# Minibinder design against dTDP-4-dehydrorhamnose 3,5-epimerase

The target is dTDP-4-dehydrorhamnose 3,5-epimerase from the Patescibacteria group.

Target sequence: MASLYQPLKELKIMEGVFETGIKGLWYIERKQFDDERGFFAEIAYIDKIARLIGQKLVIKQVNYSRSLDRVVRGMHAEDWKKLITVTCGLAFCALADIRPDSASFGKVVNFKLGEGGLGGSLFVEEGIANSFCVIKGPVDYVYCVDRQYSDRDSKGDVAISLFDPDLKIDWPLKKEEMILSERDKNSVSLRQRFPDKF

Starting binder sequence: GSEELERQFRELAEDVARLIREPRIYEMRIVPDENDDGETVTVTLYYLDPEGRPREKVYRIAEEAVNRLVAAILNVKR

The two are predicted to dock like this:
């Protein structure tokens, strides 16, 4: 069975930044404070990501969704960088490297993010697919991106099946109990989208 | 001026906090203003009213306040 990601000390590459085994996917630790230190910690956090990637991170859009129990979304890969945070609830998040030229093509890493799981964020480079299943709703799934829809070529956007037989994601919810969008019901397999990889 | 930009930031932050609880935000766009040497941005907040109708509200804030805005969003709890 696929295990849940843990930010083990061996994975740390700088203070609060951890490798995941997929190049371009990092776990970013967030410290929570009940006073004004939390606000300043979040500012330093964004600067930390800029140092990680060696360039200024300019957030151009914030996408917010609220999902109830049984909701599953994904798998979506886009041509933009994503900073993913679960700010309410608890979600099982599966991230897959579906970049056809990647040495880790087909690799999946599973996270439990939110209340009762990991409190940090995921920083995700272009082409890595994200998805989530609500464990304890409502889930607030916030992702900040460095482009707007108008600034990119959407023809490269990929929706891959949550049930892809090569990814083999072990969802914590039976397929028949899931609430899926029409887009996510109509997604393709990795073999259909990237036939040259098989 | 600077005081007006900070006033709009405070209004935006208050609206974000309220709209997360009571109808809901679904998107925010942050666009640099071309005629201010990149020192200001226009923020458009997209949300649903209580009847589920899409609405938008526009703010102008200092570019340097964008990270404060993101921090405010990430720290809103329910």
């Amino acid at each position: 069975m696929a295990s849940l990601y843990q930010p083990l000390k061996e994975l740390k590459i700088m203070e609060g930044v951890f490798e995941t085994g997929i190049k371009g996917l990092w776990y970013i630790e967030r410290k929570q404070f009940d006073d004004e230190r939390g606000f300043f910690a979040e500012i330093a956090y964004i600067d930390k990501i800029a140092r990680l990637i060696g360039q200024k991170l300019v957030i151009k859009q914030v996408n917010y969704s609220r999902s109830l129990d049984r909701v599953v979304r994904g798998m979506h890969a886009e041509d933009w960088k994503k900073l993913i945070t679960v700010t309410c609830g608890l979600a099982f998040c599966a991230l897959a490297d579906i970049r056809p030229d990647s040495a880790s093509f087909g690799k999946v890493v599973n996270f439990k993010l939110g209340e009762g799981g990991l409190g940090g964020s995921l920083f995700v480079e272009e082409g890595i697919a994200n998805s989530f299943c609500v464990i304890k709703g409502p889930v607030d799934y916030v992702y900040c991106v460095d482009r707007q829809y108008s600034d990119r070529d959407s023809k490269g956007d990929v929706a891959i099946s949550l049930f892809d037989p090569d990814l083999k994601i072990d969802w914590p919810l039976k397929k028949e109990e899931m609430i899926l969008s029409e887009r996510d019901k109509n997604s393709v397999s990795l073999r259909q989208r990237f036939p040259d990889k098989f | 001026g600077s005081e007006e930009l900070e006033r709009q930031f405070r209004e935006l932050a208050e609206d974000v906090a309220r709209l997360i609880r009571e109808p809901r935000i679904y998107e925010m766009r942050i666009v640099p203003d071309e005629n201010d040497d990149g020192e200001t941005v226009t923020v458009t907040l997209y949300y649903l009213d209580p009847e589920g109708r899409p609405r938008e509200k526009v703010y102008r804030i200092a570019e340097e306040a964008v990270n404060r805005l993101v921090a405010a969003i990430l720290n809103v709890k329910r």

All structures and effects on binding described here are computed, not measured.

## Helix 2 and the pairing strand

Trial 1 combines Arg68Ile and Leu74Asn in the binder's second helix and is predicted to be strongly deleterious relative to the starting design. Arg68 originally rests against target Phe39, while Leu74 touches target Thr85 and Val142 and hydrogen-bonds through its backbone to target Arg30. The variant cannot be placed reliably, so its contacts are unknown. A polar amide may suit the leucine's site poorly, though either mutation could be responsible.

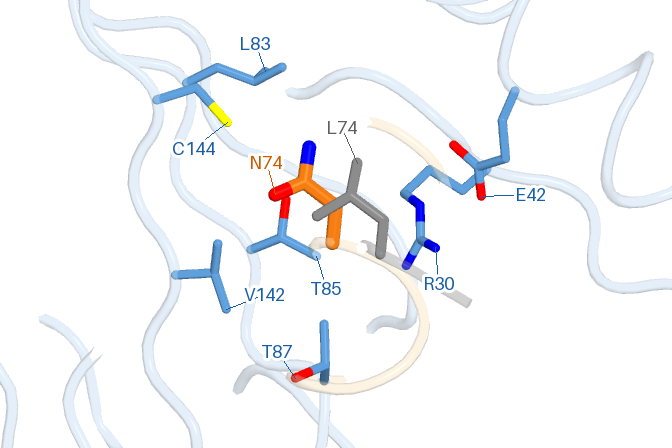
Leu74Asn overlaid on the earlier pose, with the old side chain gray, the new one orange, and target residues including Arg30, Thr85 and Val142 blue. Throughout, dashed lines are the polar contacts of just the one model drawn; some don't hold up in repeat predictions, and the text doesn't count them.

Trial 2, Met28Ile in the first strand with Asn67Ile in helix 2, is also predicted to be strongly deleterious. Met28 pairs backbone to backbone with target Val62, and Asn67 lies against target Ile46. Isoleucine could in principle do both jobs, so these contacts do not explain why the variant lacks a dependable pose.

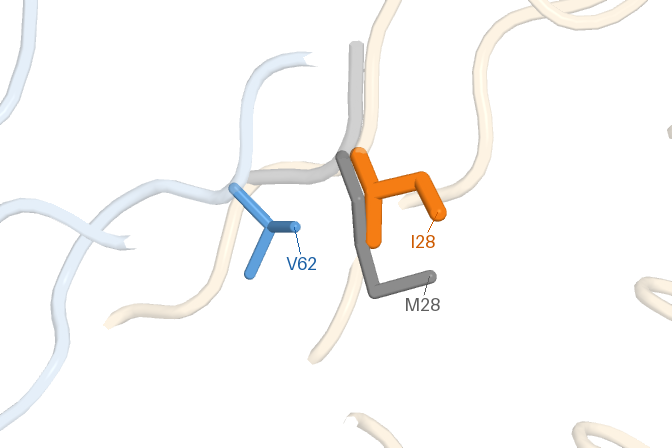
Met28Ile beside target Val62.

## The C-terminal end

In trial 3, Ile73Leu and Arg78Pro together are predicted to be strongly deleterious. Ile73, in helix 2, contacts target Val62, and the terminal Arg78 sits against target Cys88 near target Arg66. No trustworthy pose emerges. Altered branching at 73 or proline's rigid backbone might disturb the fit.

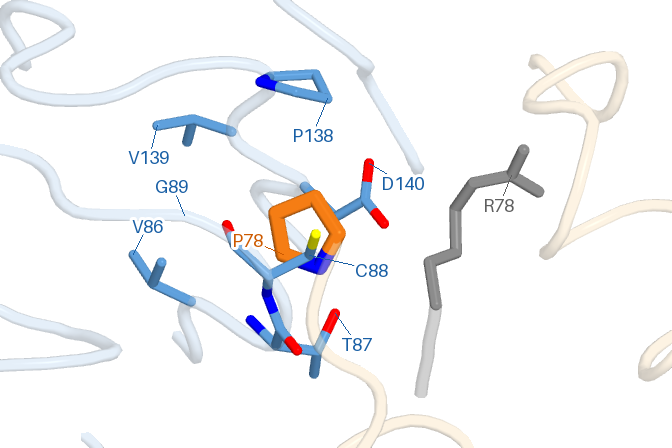
Arg78Pro overlaid on the earlier pose, near target Thr87, Cys88 and Asp140.

Trial 4 makes Arg78Ala alone, which is predicted to be beneficial and becomes the working design. Alanine keeps the contact with target Cys88 and removes a positive charge from beside target Arg66, plausibly relieving repulsion. Elsewhere, binder Met28 now packs against target Val62. Proline also removed the charge, so the loss in trial 3 presumably reflects its ring, Ile73Leu or both.

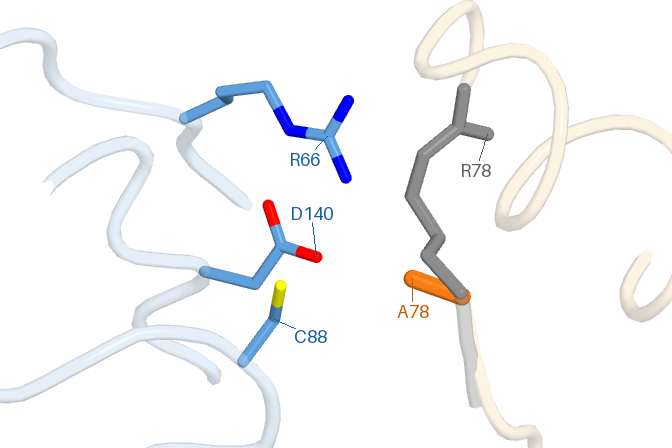
Arg78Ala with target Arg66, Cys88 and Asp140.

## Packing against the target's sheet

Trial 5 pairs Met28Ile with Lys77Ser and is predicted to be strongly deleterious. In the working design, Met28 both pairs with and packs against target Val62, whereas Lys77 in the tail has no stable partner. The variant's placement is uncertain. Both variants carrying Met28Ile fare badly, which casts suspicion on β-branching here without isolating it.

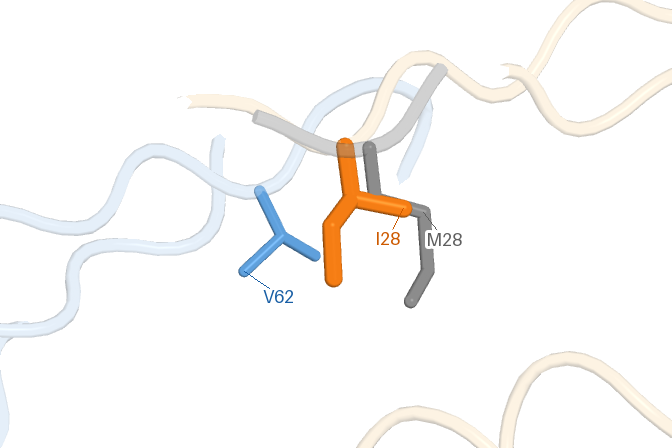
Met28Ile and the neighboring target Val62.

For trial 6, Ile25Tyr with Val70Tyr, the predicted effect is strongly deleterious. Ile25, in the loop before strand 1, touches target Tyr64, and Val70 in helix 2 fits against target Ile46 and Ile59. Tyrosine may be too bulky for one of these sites, but there is no reliable pose to check.

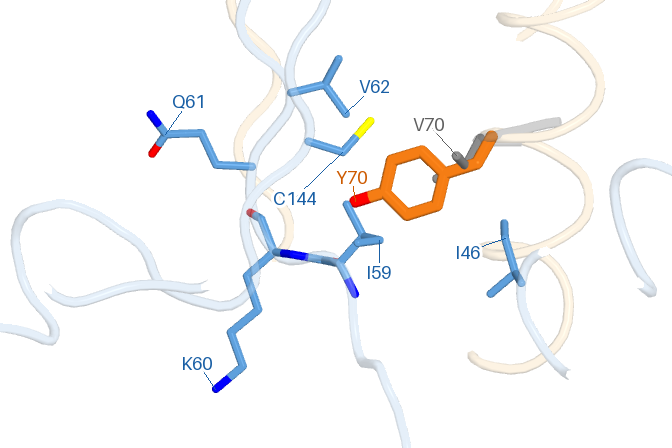
Val70Tyr overlaid on the earlier pose, among target Ile46, Ile59 and Cys144.

Trial 7 introduces Leu74Asn and Lys77Arg, a pair predicted to be strongly deleterious. No credible pose remains. The change at 77 is conservative and affects a residue with no lasting contact, so the likelier cause is losing leucine's packing against target Thr85 and Val142, consistent with trial 1.

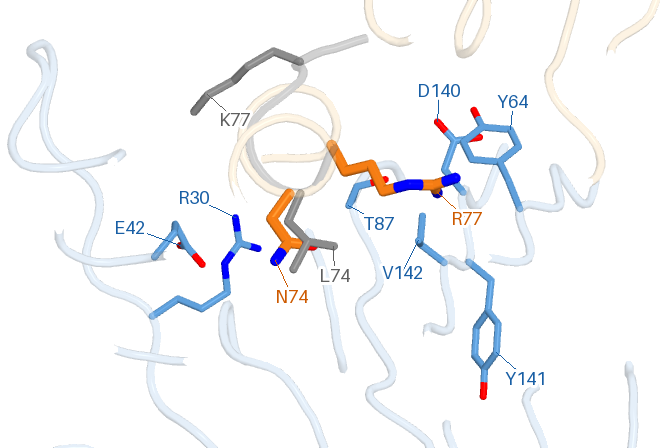
Leu74Asn and Lys77Arg overlaid on the earlier pose, near target Arg30, Asp140 and Val142.

Ile20Gln and Val31Thr, in trial 8, are predicted to be strongly deleterious. Ile20 in helix 1 leans on target Tyr64, while Val31 in strand 1 only grazes target Gln148. Both mutations add polarity, and the complex becomes poorly defined. Losing a hydrophobic partner for the tyrosine ring is one possible reason.

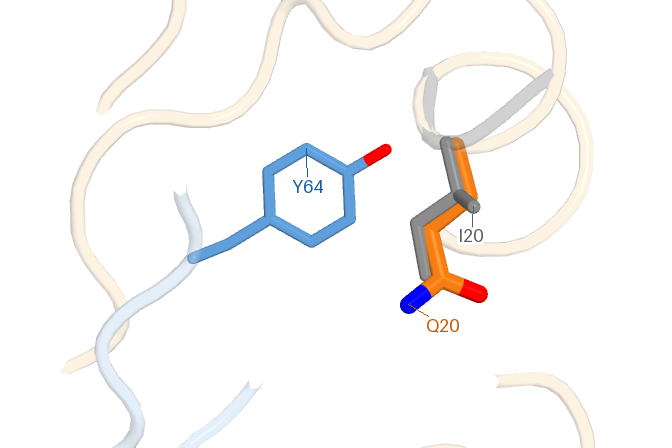
Ile20Gln overlaid on the earlier pose, next to target Tyr64.

## The loop before strand 1

Trial 9, Tyr26Asp with Thr44Asn, is predicted to be strongly beneficial, and both mutations enter the working design. Position 44, in strand 2, makes no persistent target contact before or after. The backbone partner of loop position 26 moves from target Tyr64 to target Arg66, and the strand pairing shifts by two residues: binder Met28 now pairs with target Tyr64, and binder Ile30 with target Val62.

Binder Ile20 and Glu22 gain backbone hydrogen bonds to target Arg66, while binder Pro23, Ile25 and Glu27 lose packing against target Arg66, Tyr64 and Gln61, respectively. Aspartate's negative charge may favor this register near the arginine, although its modelled bond is through the backbone and neither mutation is tested alone.

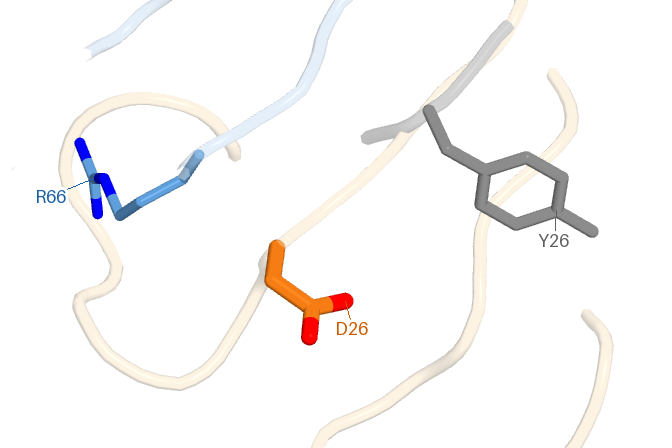
Tyr26Asp by target Arg66, with the old binder overlaid on the new pose.

In trial 10, Pro23Tyr and Lys77Tyr are predicted to be strongly deleterious. Pro23 only brushes target Arg66, and Lys77 in the current working design hydrogen-bonds to target Gln32. The variant has no well-defined pose, perhaps because it loses that bond or the proline's shaping of the loop.

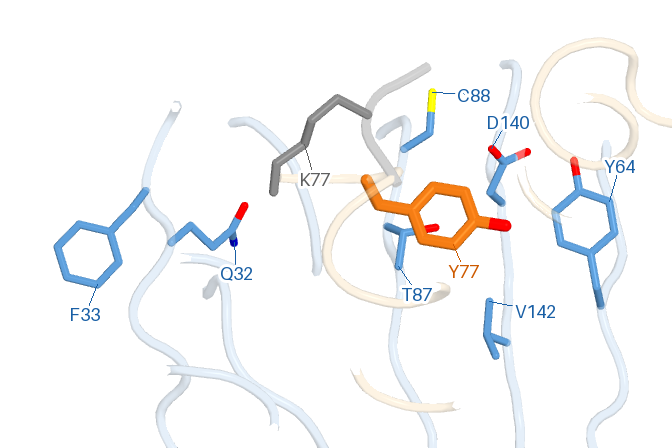
Lys77Tyr overlaid on the earlier pose, near target Gln32, Phe33 and Asp140.

## The contact face of helix 2

Trial 11 combines Pro23Met with Ala71Gly and is predicted to be strongly deleterious. Ala71 nestles against target Phe39, Glu42 and Ile43. Glycine removes its methyl group and tends to weaken helices, which could explain the unsettled pose. As in trial 10, however, losing binder Pro23 may matter too.

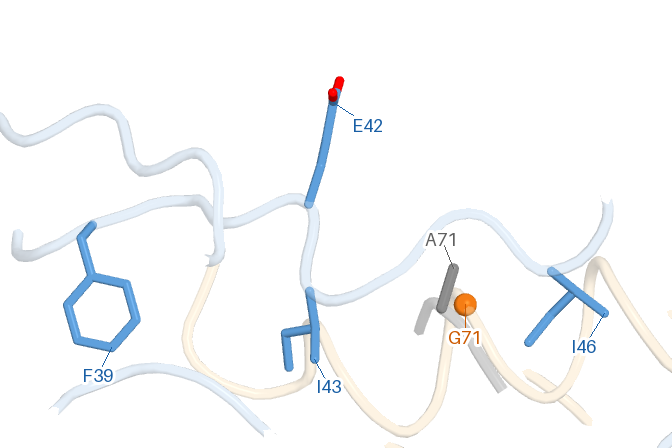
Ala71Gly facing target Phe39, Glu42, Ile43 and Ile46.

The prediction for trial 12, Ile30Phe with Ile73Arg, is strongly deleterious. Ile30 pairs with the backbone of target Val62, and Ile73 lightly touches target Val62 and Val142. The new contacts cannot be assigned, but a charge beside two valines is probably unfavorable, and the larger ring at 30 may contribute.

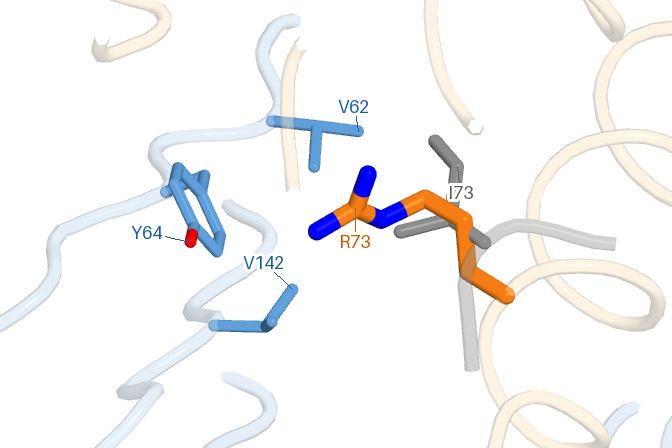
Ile73Arg overlaid on the earlier pose, with target Val62, Tyr64 and Val142.

Trial 13, Val31His with Ile73Lys, is likewise predicted to be strongly deleterious. Since the register shift, Val31 packs against target Gln61 and Gln148, where histidine may fit badly. Once more, a variant with a positive charge at 73 has no reliable pose, suggesting that this site prefers a nonpolar residue.

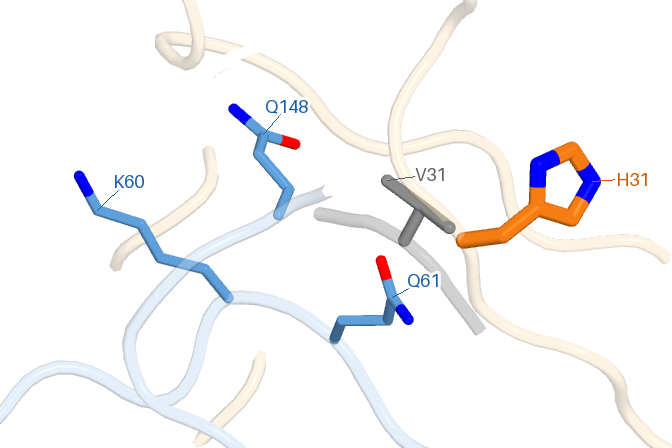
Val31His near target Lys60, Gln61 and Gln148.

## Side chains along strand 1

Trial 14 makes Met28Phe and Pro32Ile, which are predicted to be beneficial and join the working design. Phe28 retains the backbone bond and packing with target Tyr64, now offering an aromatic ring. Ile32 keeps proline's contacts with target Lys60 and Gln148, and adds packing against target Ile59 and a backbone bond to target Lys60. Unlike proline, isoleucine has a backbone NH, which probably lets the strand pairing extend. Binder Ile25 also gains a backbone hydrogen bond to target Arg66, and binder Glu27 meets target Ser65. The two mutations' contributions cannot be separated.

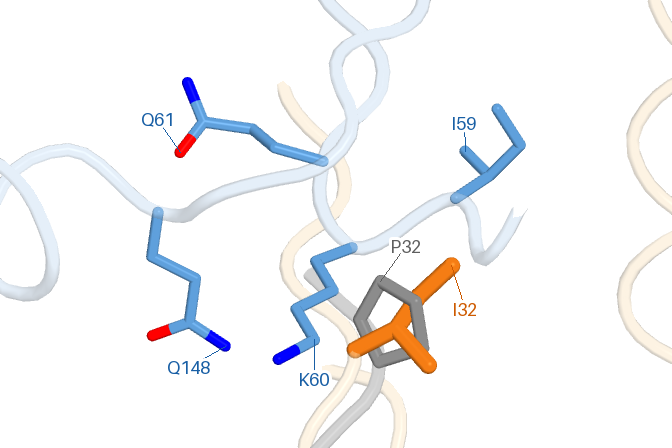
Pro32Ile with target Ile59, Lys60, Gln61 and Gln148.

Trial 15, Glu27Asp with Arg29Lys, is predicted to be neutral, and the working design stays as it is. Asp27 still touches target Ser65, while Lys29 keeps arginine's contact with target Gln61 but not with target Asn63. Both mutations preserve charge beside polar residues, which may be why they are tolerated.

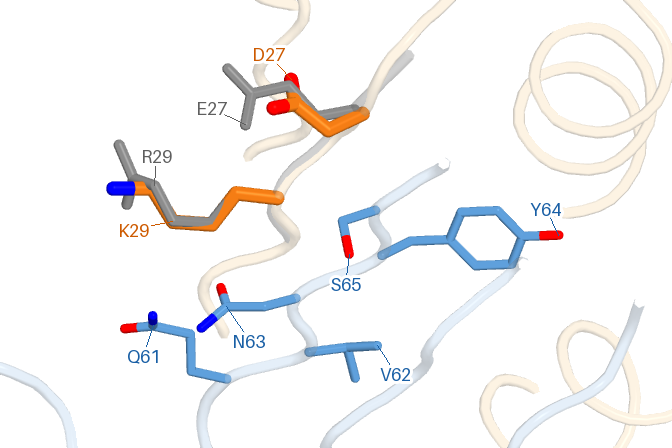
Glu27Asp and Arg29Lys along target Gln61, Asn63 and Ser65.

## The whole interface

The best design comes from trial 14 and carries Tyr26Asp, Met28Phe, Pro32Ile, Thr44Asn and Arg78Ala. Together, these are predicted to be strongly beneficial relative to the start, and the interface is modelled with confidence.

Final binder sequence: GSEELERQFRELAEDVARLIREPRIDEFRIVIDENDDGETVTVNLYYLDPEGRPREKVYRIAEEAVNRLVAAILNVKA

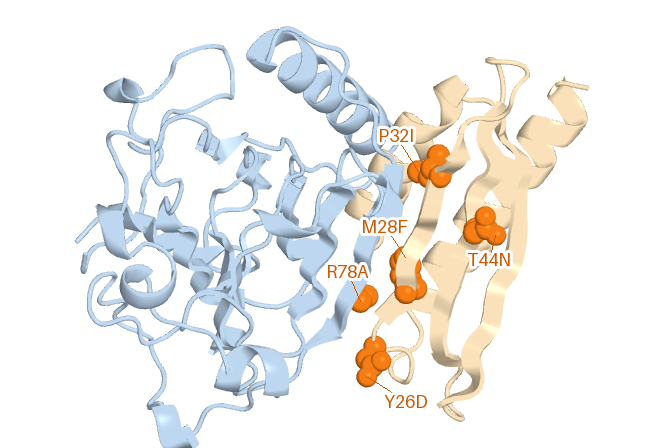
The final complex, with the target pale blue, the binder pale orange and side chains that differ from the start as orange spheres.

The predictions favor a binder that extends the target's sheet, with binder positions 26, 28, 30 and 32 pairing with the backbones of target Arg66, Tyr64, Val62 and Lys60. The favored combination has aspartate at 26, phenylalanine at 28 and a hydrophobic residue with a free backbone NH at 32. Binder Ile20 helps cover target Tyr64, and positions 27 and 29 accept shorter side chains of the same charge.

On helix 2, the predictions favor keeping nonpolar side chains: Val70 against target Ile46 and Ile59, a small Ala71 against target Phe39, Ile73 against target Tyr64, and Leu74 against target Thr85 and Val142. At binder position 78, alanine is preferred to arginine. On the weaker evidence of paired mutations, the binder should avoid polar residues at 20 and 74, positive charge at 73, tyrosine at 70, glycine at 71, isoleucine at 28 and the loss of Pro23.